The target was the bacterial large ribosomal subunit protein uL18.

Target sequence: MRSVKLKKEQYLRRRKRSKKPFPVSGEYRLCVYKSAKHIEAQIIDDFNQTTLVAASSKEKAFSKEKINKSELASLVGKSLSERAKAKKVKKVYFDRNGFRYHGRIKSFAEASRKGGLEF

Starting nanobody, numbered sequentially along its chain: QVQLQESGGGLVQAGGSLRLSCAASGTDISRYLMGWYRQAPGKERELVAGIGSSGDLRYADSVKSRFTISRDNAKNTVYLQMNSLKPEDTAVYYCAAIRRYYGLKTYWGQGTQVTVSS

Backbone model:
């Protein structure tokens, strides 16, 4: 008696292993990077391999802020989304660069969405 | 291994039409950004048309409304319909597949010549 349960479990595992075949929306890629002190992001045109907009917590506009790192990430996200709007960029693929979606990355992403980016 | 094979190029008179095809093997292109690029003699390769994995479209201004990119995932093939051709469209046309997972990688076809005579 071959277990039908075992065959279905292997099938489901194969589907889970292929979780990466997500539809990727947009022609532009929102790439984020963080270090211990800073967060930086770019919107990249992968067809032409050029950066359309960028924002970084290293910019002088942020050096006078007395805020925690999550608030700083939100300001960077807001700034990025404003620059993206000026370039008429709306729909992007969010590349977390291996970082988990929490903490500063989440703060950045939610501020970027609130500013009009779709991802 | 990912391989792209262009076809459909040739000689055509101005005002005519051509349809380029790019057949892919070794991968499922539904996950890729697919683009048609062209390179005229003495010029840099430029993007002509692009289609995202979700169907978002992009065209160079010089070809907008005359060219149409499309993708048939069942045939693993991308097309470029070129209407109202002009001598300025003369170039080698290349298909490209851009993978955005596991690092950015671009695969190129060998190219197909399109020549538009006046």

All structures and binding effects described here, however plausible, were computed rather than measured.

## Step 1: Ser53 and Asp56

Changing Ser53 to Leu and Asp56 to Glu, both in the binder's CDR2, left its predicted binding about as potent as that of the starting design, the first baseline. Leucine has no hydroxyl, so it gave up serine's hydrogen bond to the backbone of target Val24 and only grazed Phe22. Glu56 kept the hydrogen bond to the backbone of target Gly26 but lost the salt bridge to Lys91. New packing of binder Arg100 against target Arg29 may have offset these losses. Neither edit was kept.

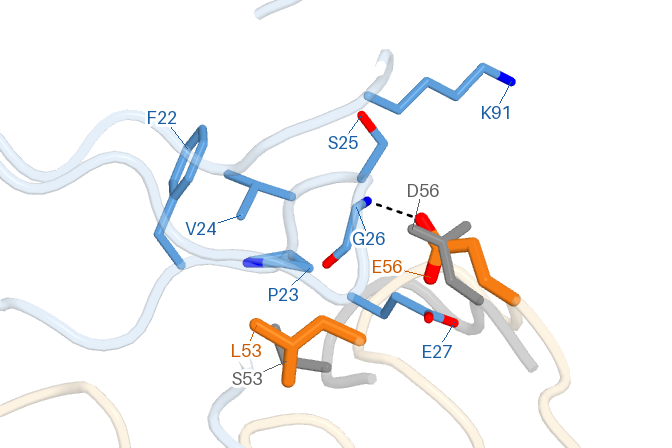
Ser53 to Leu and Asp56 to Glu near target Phe22, Val24, Gly26 and Lys91, with old side chains gray, new ones orange and target residues blue. These views use one predicted model apiece and draw its polar contacts as dashes; the text follows the consensus of the predictions, so the two can differ.

## Step 2: Ser53

For the Ser53 to Ile variant, binding was expected to be on par with the baseline's. The branched hydrocarbon rested against target Pro23 in place of the hydrogen bond to Val24, apparently an even exchange. Serine stayed.

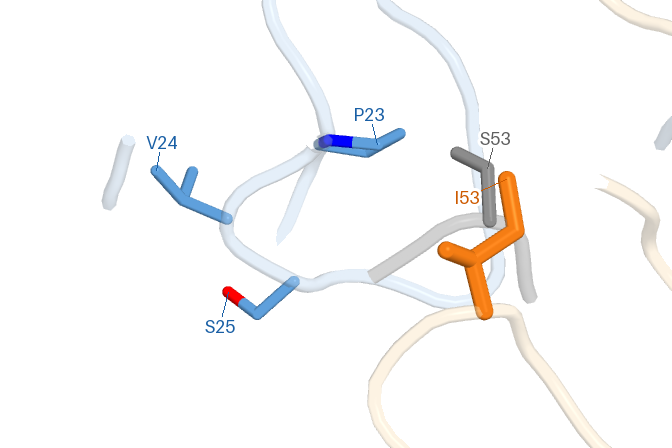
Ser53 to Ile beside target Pro23, Val24 and Ser25.

## Step 3: Leu33

With Leu33 to His in CDR1, predicted engagement of the target waned. Both side chains lay against target Phe47, but the polar imidazole was probably a poorer partner for that nonpolar ring. Elsewhere, binder Asp56 lost its salt bridge and Arg100 its hydrogen bond to the backbone of target Gly26, although binder Leu104 and Thr106 gained contacts with target Gln49. Leucine was retained.

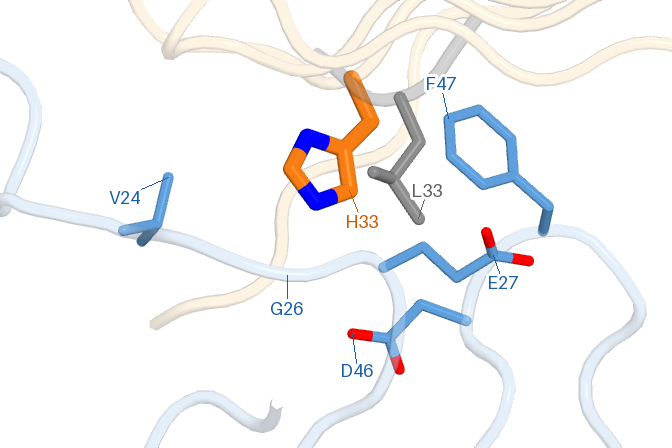
Leu33 to His near target Asp46 and Phe47.

## Step 4: Gly35

In modelled binding, the CDR1 variant Gly35 to Thr was severely impaired. Glycine had lightly touched target Phe47, and the variant could not be placed on the target with confidence. There were thus no new contacts to inspect, but threonine may have occupied space that the ring needed. The edit was discarded.

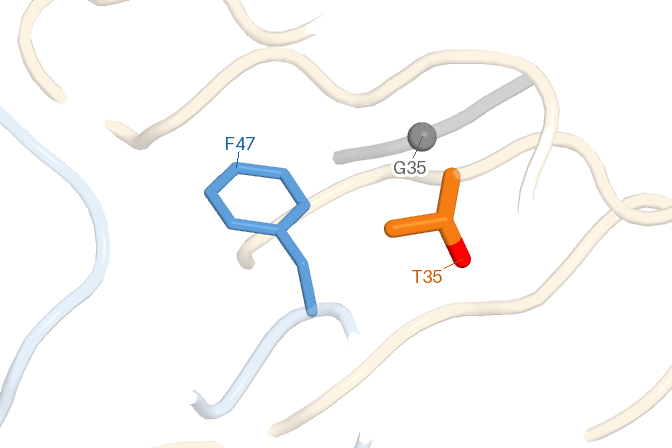
Gly35 to Thr beside target Phe47.

## Step 5: Gly50 and Ser54

Together, Gly50 to Arg and Ser54 to Ile in CDR2 were predicted to make the nanobody a far less potent binder. Gly50 had bordered target Phe47, while Ser54 had lain against target Ser25 and shared a main-chain hydrogen bond with Val24. No reliable complex emerged. A large, charged residue crowding Phe47 was a plausible cause, though the isoleucine could also have disturbed the loop. Both edits were dropped.

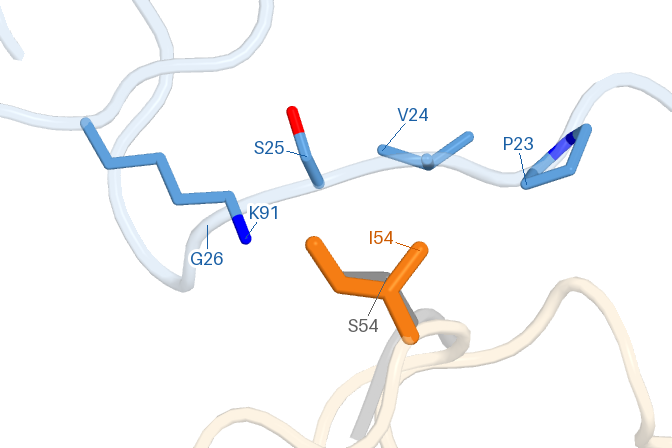
Ser54 to Ile near target Val24 and Ser25, with the variant laid onto the baseline's pose.

## Step 6: Ser53

Binding by the Ser53 to Asn variant was expected to roughly match the baseline's. Asparagine made no lasting target contact, and the salt bridge from binder Asp56 to target Lys91 disappeared, while the binder's framework residue Tyr37 gained packing against target Phe47. As in step 1, neither that bridge nor serine's hydrogen bond seemed essential. The baseline stood.

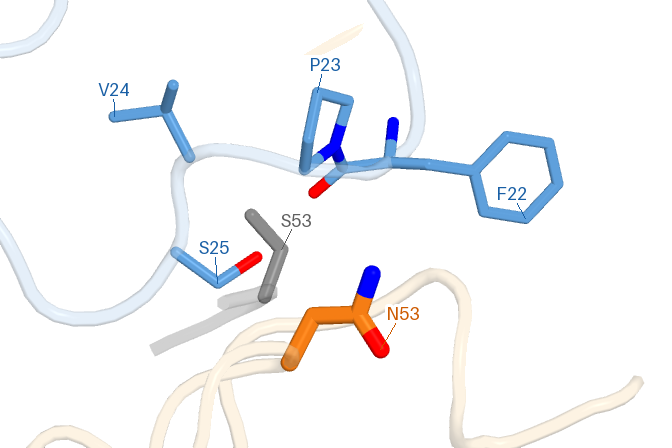
Ser53 to Asn beside target Phe22 through Ser25.

## Step 7: Ser53 and Arg58

With Ser53 to Pro and Arg58 to Glu in CDR2, computed engagement fell sharply. Arg58 had formed salt bridges with target Glu27 and Asp45, so glutamate would have faced two like charges. Repulsion was a likely explanation, but the variant had no trustworthy pose, and this step could not separate the charge reversal from the proline. The pair was rejected.

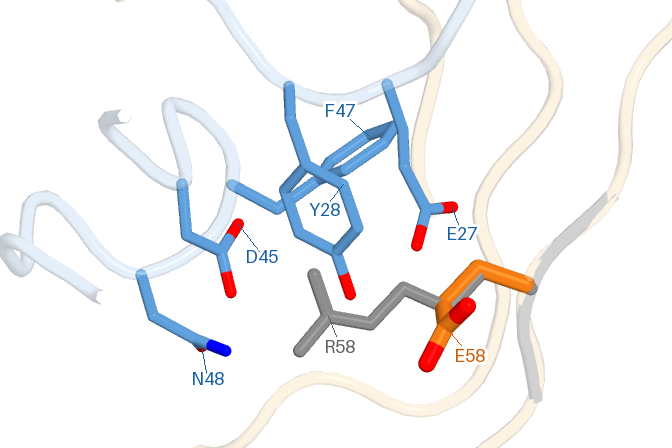
Arg58 to Glu near target Glu27 and Asp45, with the variant laid onto the baseline's pose.

## Step 8: Ile51 and Tyr101

In predicted binding, the variant with Ile51 to Val in CDR2 and Tyr101 to Gly in CDR3 was essentially unchanged. Valine, like isoleucine, only brushed target Phe47. Removing the tyrosine ring ended its contact with target Lys20, which apparently mattered little. Binder Tyr37 gained packing with target Phe47, while binder Ile98 lost it with Asp46. Neither edit went forward.

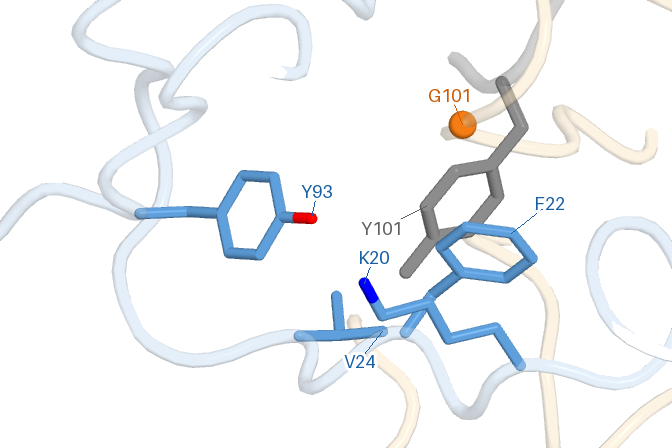
Tyr101 to Gly near target Lys20, Phe22 and Tyr93.

## Step 9: Gly52 and Arg58

Gly52 to Val and Arg58 to Lys, both in CDR2, rendered the binder more potent in the predictions. Valine lay against target Glu27, where glycine had made no stable contact. Lysine preserved the salt bridges to target Glu27 and Asp45 and also reached Phe47, a combination suited to a positive charge on a flexible hydrocarbon stem. Binder Tyr37 gained packing against that ring too, and Asp56 lost its salt bridge. The added packing probably helped, though neither edit could be credited alone. Both entered the baseline.

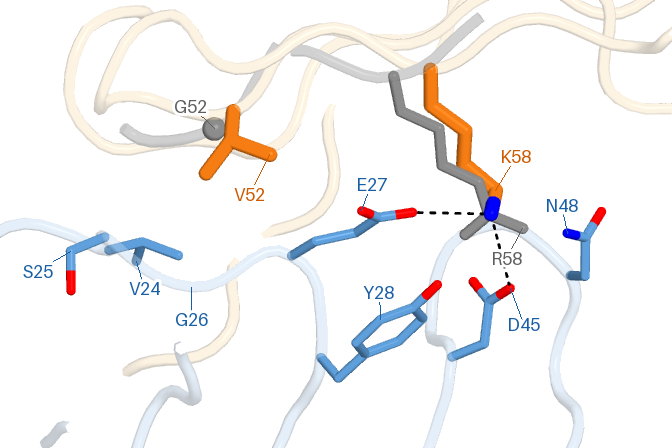
Gly52 to Val and Arg58 to Lys near target Glu27 and Asp45.

## Step 10: Leu104

For Leu104 to Ala in CDR3, expected binding was level with the new baseline's. Leucine had only skimmed target Arg29 and Asp46, so shortening it presumably sacrificed little. Alanine still grazed Arg29, and binder Tyr37 lost its packing against target Phe47. The baseline did not change.

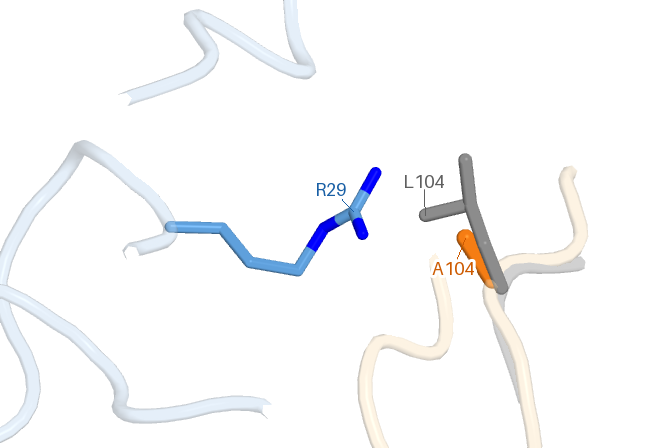
Leu104 to Ala near target Arg29, with the old binder laid onto the new pose.

## Step 11: Ser53 and Ile98

With Ser53 to Tyr in CDR2 and Ile98 to Leu in CDR3, modelled engagement weakened. In place of serine's bond to target Val24, tyrosine hydrogen-bonded to Arg29 and Asp46 and lay against both and Tyr93. Leu98 kept isoleucine's contacts with target Asp46 and Phe47, but binder Arg100 lost its packing against Asp46. Tyrosine may have competed with Arg100 for that patch, or leucine may have fitted less well. Despite the new contacts, both edits were set aside.

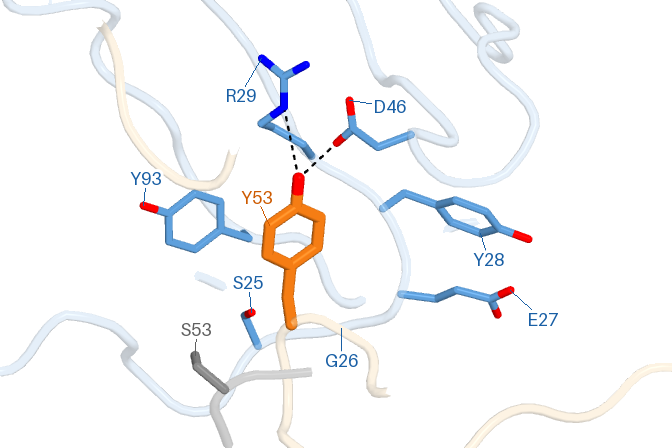
Ser53 to Tyr near target Arg29, Asp46 and Tyr93, with the old binder laid onto the new pose.

## Step 12: Tyr102

In computed binding, the CDR3 variant Tyr102 to Arg was improved. Tyrosine had no persistent target contact in this baseline, and neither did arginine, so the contacts did not explain the gain. Arg102 was carried forward.

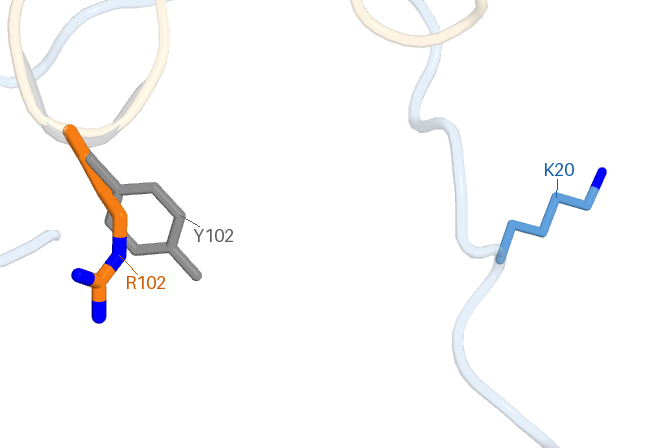
Tyr102 to Arg, shown with target Lys20.

## Step 13: Ser53 and Leu104

Ser53 to Pro and Leu104 to Ala were predicted to make the binder more potent. Ser53 had by now no stable contact, whereas proline's nonpolar ring rested on target Val24. Ala104 settled against target Asp46, which leucine had only brushed. Nearby, binder Arg102 met target Gly98, and the backbone of Gly103 hydrogen-bonded to target Asp95, suggesting a more closely seated CDR3.

Alanine alone had been neutral in step 10, but on a different baseline, so the credit could not be divided. That proline was tolerated here pointed to the charge reversal as the likelier problem in step 7. Both edits joined the baseline.

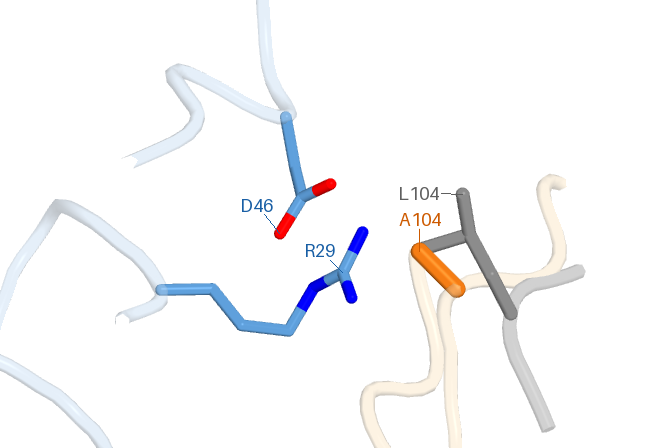
Leu104 to Ala beside target Arg29 and Asp46.

## Step 14: Tyr101 and Gly103

For Tyr101 to Met with Gly103 to Asp in CDR3, binding was expected to be far weaker than the baseline's. Neither new residue held a target contact. Tyrosine's light touch on target Tyr93 and glycine's bond to Asp95 vanished, as did binder Arg100's backbone bond to Tyr93 and Arg102's contact with Gly98. New CDR2 contacts did not compensate. Since position 101 had tolerated glycine earlier, suspicion fell on aspartate, which would restrict the backbone and bring negative charge near target Asp95. Neither edit was kept.

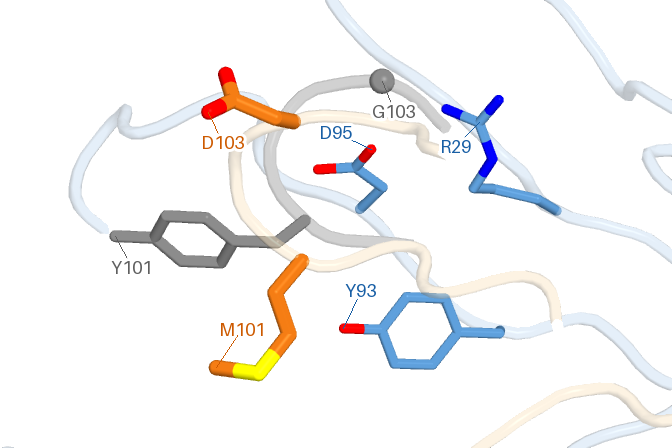
Tyr101 to Met and Gly103 to Asp near target Arg29, Tyr93 and Asp95.

## Step 15: Ile51 and Arg102

With Ile51 to Lys and Arg102 to Lys, predicted engagement persisted at about the same level. Position 51 still only skirted target Phe47, and Lys102 kept the positive charge while touching target Asp95 and Gly98 only lightly. Binder Ser54 and Arg100 gained hydrogen bonds to target Ser25, perhaps balancing Lys58's lost packing against Phe47. The baseline was retained.

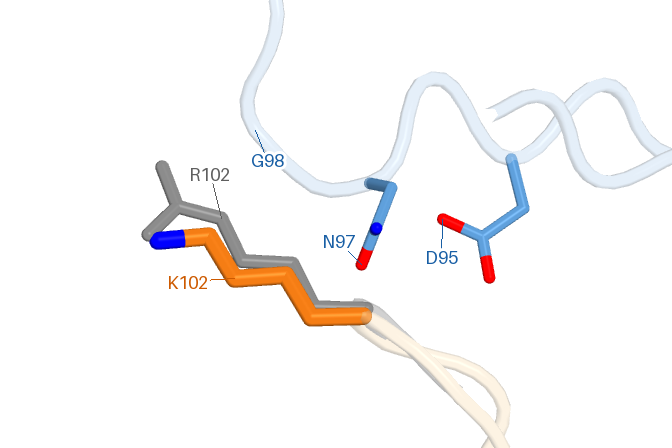
Arg102 to Lys near target Asp95, Asn97 and Gly98.

## Step 16: Arg100

In modelled binding, the CDR3 variant Arg100 to Leu was greatly impaired. Arginine had lain against target Arg29, Asp46 and Tyr93, hydrogen-bonded to the Gly26 backbone, and bonded through its own backbone to Tyr93. Leucine kept only the packing with Arg29 and Asp46, presumably lacking the reach and polar tip to span this patch. Binder Val52, Lys58 and Ile98 also lost contacts, although Val52 and Ser54 gained others. Arginine stayed.

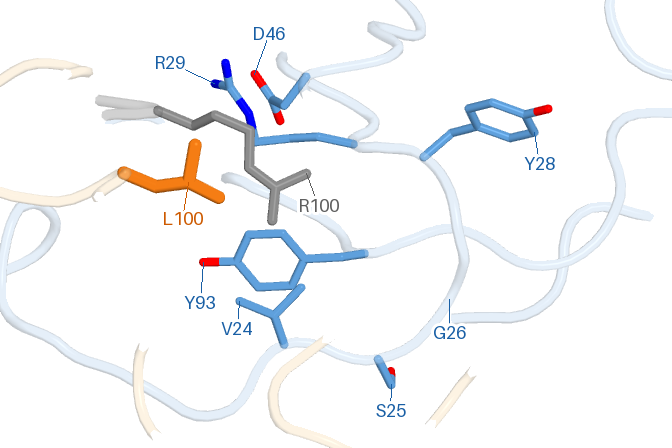
Arg100 to Leu among target Gly26, Arg29, Asp46 and Tyr93.

## The resulting design

The best design came from step 13 and was predicted to bind far better than the start. It carried Gly52 to Val, Ser53 to Pro, Arg58 to Lys, Tyr102 to Arg and Leu104 to Ala.

Final sequence: QVQLQESGGGLVQAGGSLRLSCAASGTDISRYLMGWYRQAPGKERELVAGIVPSGDLKYADSVKSRFTISRDNAKNTVYLQMNSLKPEDTAVYYCAAIRRYRGAKTYWGQGTQVTVSS

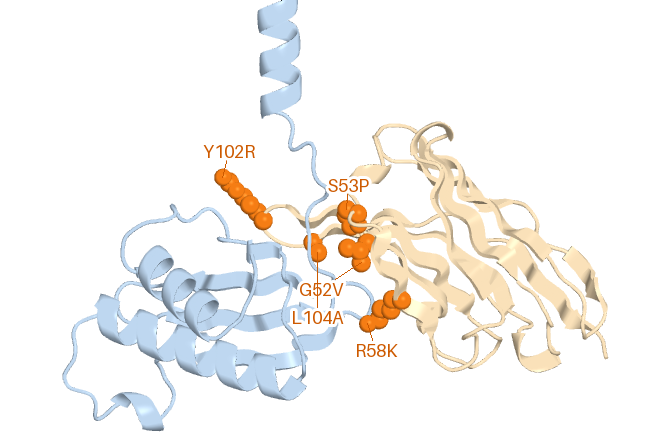
The final complex, with the target pale blue, the binder pale orange and side chains that differ from the start as orange spheres.

The predictions favored a largely nonpolar setting for target Phe47, supplied by binder Leu33, Leu47 and Ile98, with Tyr37 hydrogen-bonding to its backbone. They favored a positive residue at binder position 58 facing target Glu27 and Asp45, accompanied by compact nonpolar residues at 52 and 53. In CDR3, they favored the long, hydrogen-bonding Arg100, a positive residue at 102, and small residues at 103 and 104 beside target Asp95 and Asp46. Binder positions 51 and 101 appeared more forgiving.

The predictions argued against histidine at 33, added bulk at Gly35 and a shorter, nonpolar residue at 100. On the less certain evidence of paired edits, they also argued against a large residue at 50, tyrosine at 53, and negative charge at 58 or 103, where the target presented acidic groups of its own.